The target was an anti-sigma factor antagonist from Bacillota.

Target sequence: MPLTVKKQGEKLVASIRGDIDHHSALALRNAIDEAISRFRSKTLVLDFSEVTFMDSSGVGLVLGRYRNICAYGGELELRGLSLRHMKIMKLSGIEKIAKIKGGEENVKAAK

Starting nanobody, numbered sequentially along the chain: QVQLVESGGGLVQPGRSLRLSCAASGYKSPFPEMAWYRQAPGKQRELVASILGETYTEYADSVKGRFTISRDNGKNTVYLQMNSLKPEDTAVYYCNVLPKNYWGQGTQVTVSS

A model of the two together, with the target as the first chain:
Amino acid sequence: MPLTVKKQGEKLVASIRGDIDHHSALALRNAIDEAISRFRSKTLVLDFSEVTFMDSSGVGLVLGRYRNICAYGGELELRGLSLRHMKIMKLSGIEKIAKIKGGEENVKAAK
Amino acid sequence: QVQLVESGGGLVQPGRSLRLSCAASGYKSPFPEMAWYRQAPGKQRELVASILGETYTEYADSVKGRFTISRDNGKNTVYLQMNSLKPEDTAVYYCNVLPKNYWGQGTQVTVSS
């Protein structure tokens, strides 16, 4: 399964590689939830830098992780979204519950 | 301060329907996510249904095909249409909103012959 999870201070960073669709999402959810349960870090970071394909299953992946970390007051950050994947997240309303990073470094070029 | 007021619970026979409502007050904008949870006696509270934004919905496997979540953002209200009710659906149903994580006081649903 192409997922790397690494604790960095108060952040738990889950780096996802490859496709996010209804076939792969279950394994990703389970692996990330296990790491959340083990570390209970204040911030969960989902890194999409190496995601090649993502459909609406990505929205469910993010929302479910957000609900999990809210139980202990955690925060959710998304990194490395392509412009296309960013649109999927924004259309669903995910930006209202998670901080989207990476855009700040590229905002003057894109917006 | 936000208040969530659930209504629409009651005692019904198996196979019947109920419609729950939860009105949110004290908040200017529609909540990004609104959800229904339930808790049966002696059991943990579980997610029943949620709606993010206007169209993204999720359901517990046990209620798929029978329950429908919807919302009216003009009234800052979330609904749960519960069809084909079973005794196993008996619980206190709670409204929840995110990201603020506010909870209502709950409304009892009892499905019994």

All structures and outcomes described here were computed from models of the binding interface, and none was measured.

The first design, L98M in CDR3, ranked about the same as the starting nanobody. Leucine had rested against the target's Tyr66, and the longer, similarly hydrophobic methionine also reached Cys70. The added contact brought no evident advantage, so the starting sequence remained the template, the best design so far on which edits were made.

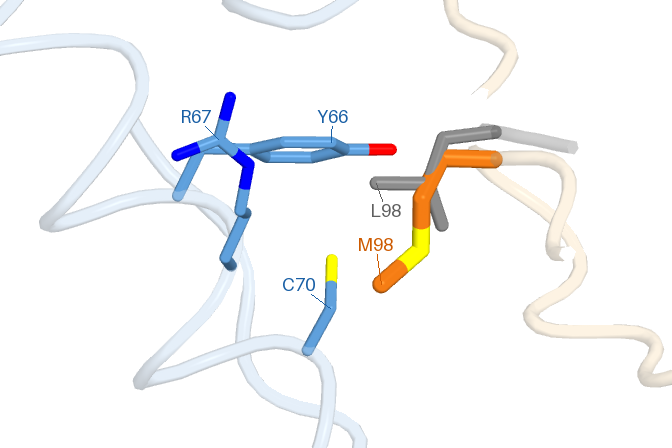
L98M beside target Tyr66, Arg67 and Cys70, with the old side chain gray, the new one orange and target residues blue. The close-ups each come from a single predicted structure, whose polar contacts are dashed; the text goes by what most predictions agree on, which may be fewer bonds.

P32L, in CDR1, was predicted to diminish binding greatly. Proline had lain against the target's Lys96, whereas the leucine variant could not be placed reliably. Proline restricts the backbone, so its ring may have held the loop in a suitable shape.

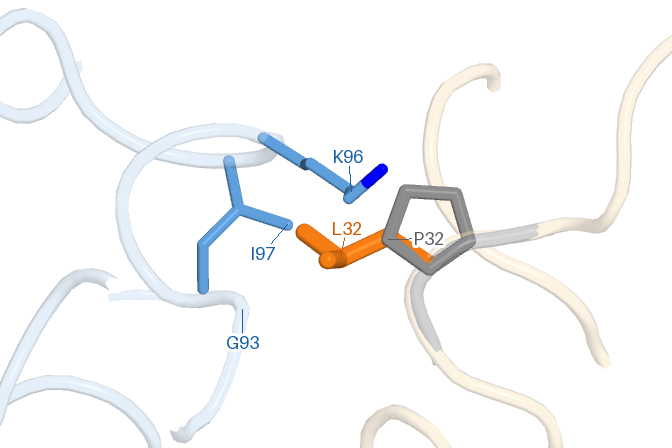
P32L with target Gly93, Lys96 and Ile97.

The CDR2 edit E58W ranked worse than the template. Glutamate had formed a salt bridge with the target's Arg67, and with tryptophan the binding mode became uncertain. A bulky neutral ring cannot supply that charge pairing, which probably contributed to the decline.

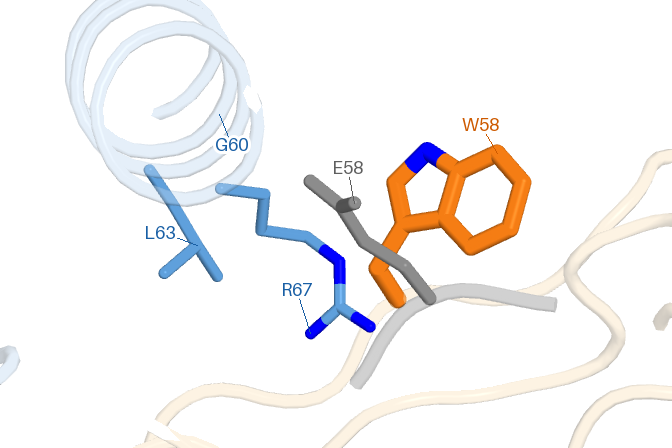
E58W near target Gly60, Leu63 and Arg67.

Together, S29G in CDR1 and G53S in CDR2 were predicted to boost binding. Binder position 29 made no consistent target contact before or after. Gly53 had only grazed the target's Ser92, but serine, with its small hydroxyl side chain, hydrogen-bonded to that residue's backbone. The backbone of the binder's Leu52 also gained a hydrogen bond to target Lys96. These bonds plausibly explained the gain, although neither edit was tested alone. This design became the template.

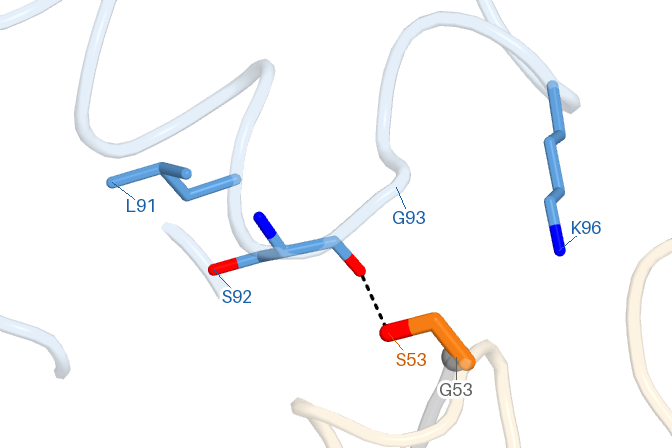
G53S alongside target Leu91, Ser92, Gly93 and Lys96.

Combining E58D with the CDR3 edit P99I ranked far worse than the new template. Glu58 had paired with the target's Arg67, while Pro99 had only brushed its Tyr66 and Cys70. No dependable complex emerged. Aspartate may have been too short despite retaining the charge, or losing proline may have reshaped CDR3.

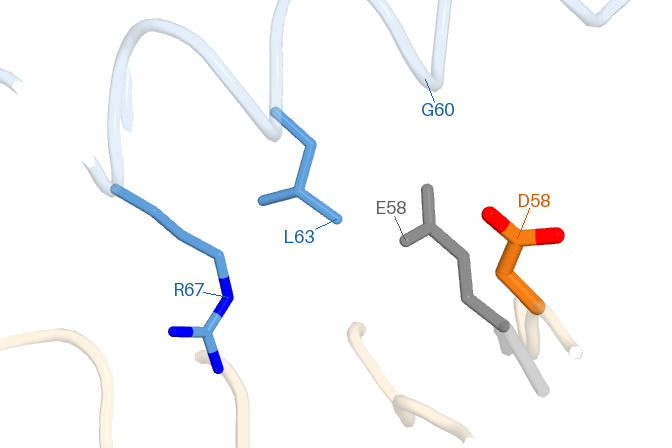
E58D with target Gly60, Leu63 and Arg67.

A design carrying L52Y and E58W, both in CDR2, was predicted to bind much more weakly. Leu52 had nestled against the target's Gly93 and Ile94, and Glu58 had paired with its Arg67; the new contacts could not be assigned. Since E58W alone had cost less on the earlier template, crowding by tyrosine may have added to the damage.

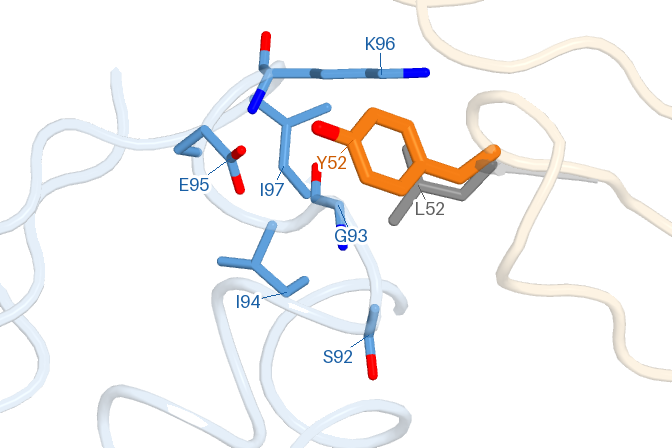
L52Y beside the target stretch from Ser92 to Ile97.

E33D, in CDR1, was predicted to be very harmful. Glutamate had both touched the target's Leu63 and formed a salt bridge with its Arg67. Aspartate, one methylene shorter, kept the bridge but lost the packing. The binder also lost the contacts of Pro32 and Leu52 with target Lys96, and the bond from Ser53 to target Ser92. Charge alone was thus insufficient, perhaps because the shorter side chain required the binder to shift.

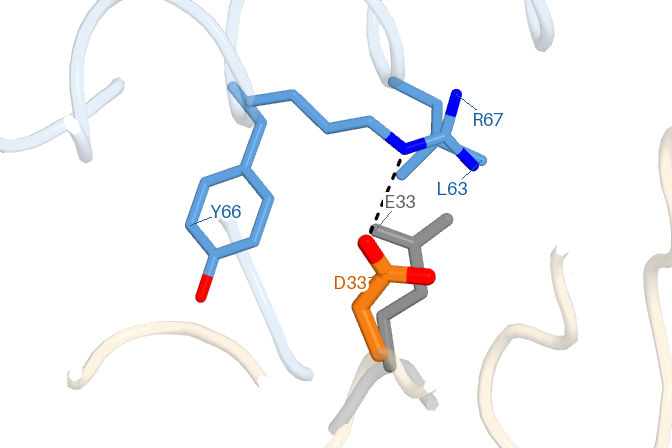
E33D facing target Leu63, Tyr66 and Arg67.

With P32V and E58S, the nanobody ranked far worse. In the template, Pro32 had leaned on the target's Lys96 and Ile97, and Glu58 had engaged its Arg67. The variant had no trustworthy placement, and the loss of a rigid ring could not be separated from the loss of a charge.

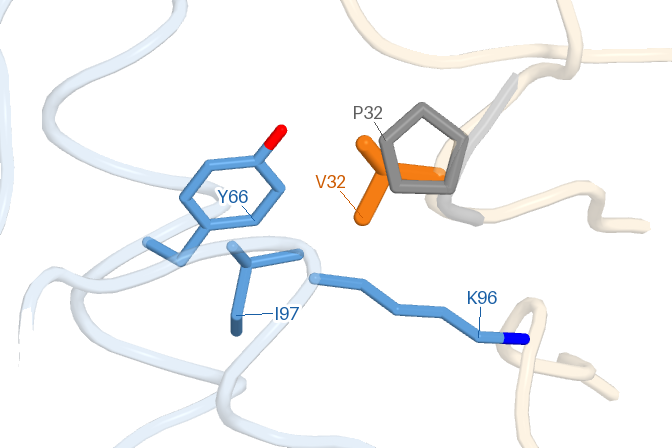
P32V near target Tyr66, Lys96 and Ile97.

L52F was expected to hurt binding severely. Leucine had fitted against the target's Gly93 and Ile94, where a loop meets a helix, but phenylalanine yielded no convincing arrangement. Both side chains are hydrophobic, which suggested that size and shape mattered here.

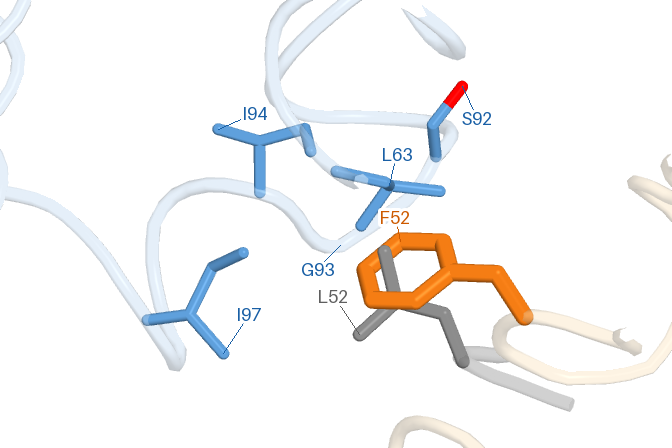
L52F among target Leu63, Gly93, Ile94 and Ile97.

The L98E design was predicted to bind far more weakly. The template's Leu98 had lain across the target's Tyr66, Arg67 and Cys70, and the position of the glutamate variant was unresolved. Given the earlier tolerance of methionine, this patch seemed to prefer a nonpolar partner despite the nearby positive charge.

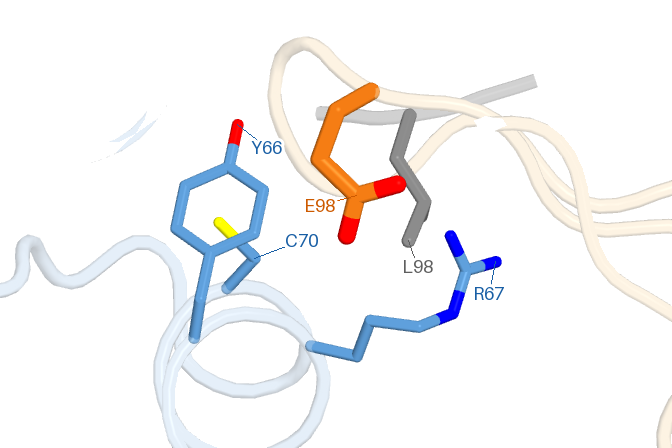
L98E with target Tyr66, Arg67 and Cys70.

Y56I, in CDR2, ranked much worse. Tyrosine had covered the target's Val59, Leu63 and Ser92 while hydrogen-bonding to the backbone of its Gly60. Isoleucine offers neither a broad ring nor a hydroxyl, which may explain why no reliable complex was obtained.

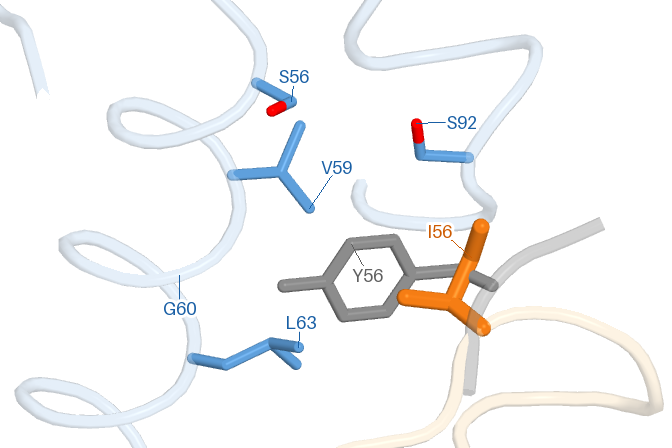
Y56I beside target Val59, Gly60, Leu63 and Ser92.

Pairing E33K with L52Q was predicted to diminish binding sharply. Glu33 had met the target's Leu63 and Arg67, and Leu52 its Gly93 and Ile94, but the replacements could not be located with confidence. Lysine may have been repelled by the arginine, while glutamine brought a polar amide to a hydrophobic contact.

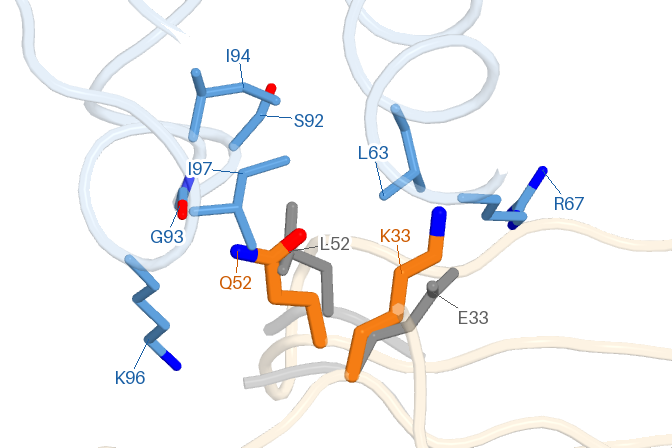
L52Q and E33K with target Leu63, Arg67, Gly93 and Ile94.

When E33K was combined with L98V, the design ranked far worse. The edits reversed the charge facing the target's Arg67 and shortened the side chain that had spanned its Tyr66, Arg67 and Cys70, leaving the binding mode uncertain. Lysine was common to this design and the previous one, but was never isolated, so valine could also have contributed.

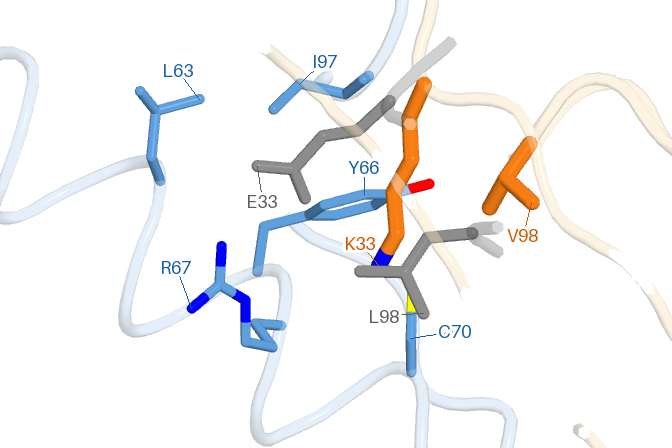
E33K and L98V near target Leu63, Tyr66, Arg67 and Cys70.

P32K together with Y56P was predicted to be highly harmful. Pro32 had contacted the target's Lys96 and Ile97, and Tyr56 the helix bearing its Val59, Gly60 and Leu63. No credible placement remained. Possible causes included repulsion between the lysines, loss of the aromatic ring and distortion of CDR2 by proline.

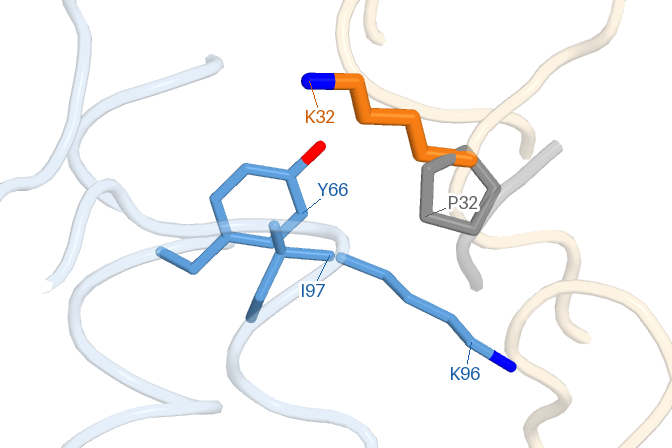
P32K alongside target Tyr66, Lys96 and Ile97.

On its own, L52Q was expected to hurt binding greatly. Leucine's fit against the target's Gly93 and Ile94 gave way to a poorly defined complex, showing that this edit did not need E33K to cause a large decline. Taken with the aromatic substitutions, the result suggested a need for both hydrophobicity and a compact shape.

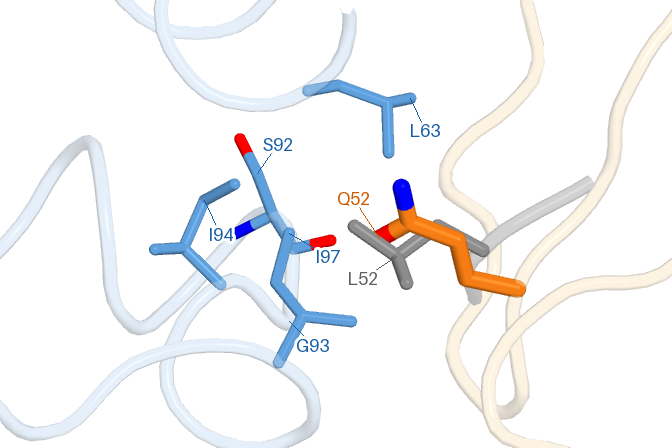
L52Q among target Leu63, Gly93, Ile94 and Ile97.

The E33Y design was predicted to bind much more tightly. Tyrosine gave up glutamate's salt bridge to the target's Arg67 but hydrogen-bonded to that residue and packed against it, kept the contact with target Leu63, and reached target Tyr66. The binder's framework Leu47 also came against the arginine. Hydrogen bonds were lost from binder Ser50, Leu52 and Ser53 to target Arg67, Lys96 and Ser92, respectively. Broader coverage of the helix apparently outweighed these losses, consistent with the poor showing of the short aspartate. This design became the template.

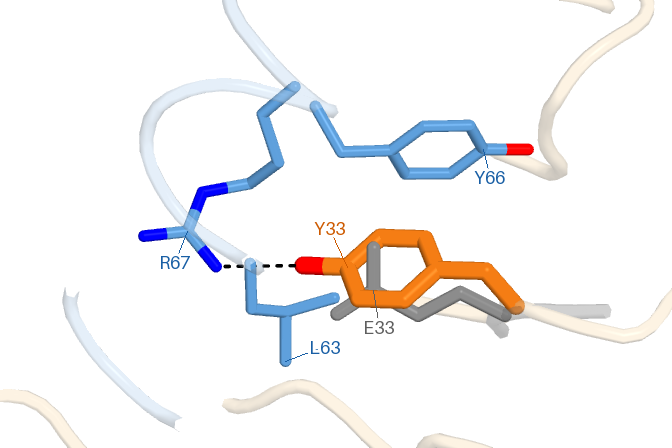
E33Y facing target Leu63, Tyr66 and Arg67.

The best design overall carried S29G, E33Y and G53S. It ranked far better than the starting nanobody, and its interface was predicted with confidence.

Final sequence: QVQLVESGGGLVQPGRSLRLSCAASGYKGPFPYMAWYRQAPGKQRELVASILSETYTEYADSVKGRFTISRDNGKNTVYLQMNSLKPEDTAVYYCNVLPKNYWGQGTQVTVSS

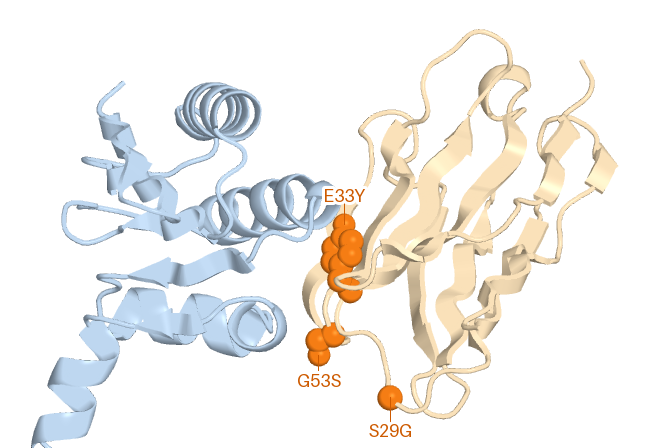
The final complex, with the target pale blue, the binder pale orange and the side chains that differ from the start as orange spheres.

The predictions favored a binder that covered the target's helical face from Val59 to Cy70's neighborhood and surrounded its Arg67. On the binder, this meant tyrosine at 33 for packing and hydrogen bonding, glutamate at 58 for the salt bridge, and Leu47 alongside. Tyrosine at binder position 56 covered target Val59, Leu63 and Ser92, while a nonpolar leucine or methionine at 98 suited target Tyr66 and Cys70.

Against the target's Gly93 to Ile97 stretch, the predictions favored leucine at 52 and proline at 32. Serine at 53, introduced with glycine at 29, added a polar contact and in the final model hydrogen-bonded to target Lys96. Edits to avoid were phenylalanine or glutamine at 52, aspartate at 33, an acid at 98, and the tested replacements of Pro32, Tyr56 and Glu58. Lysine at 33 also appeared unfavorable, although that evidence came only from paired edits.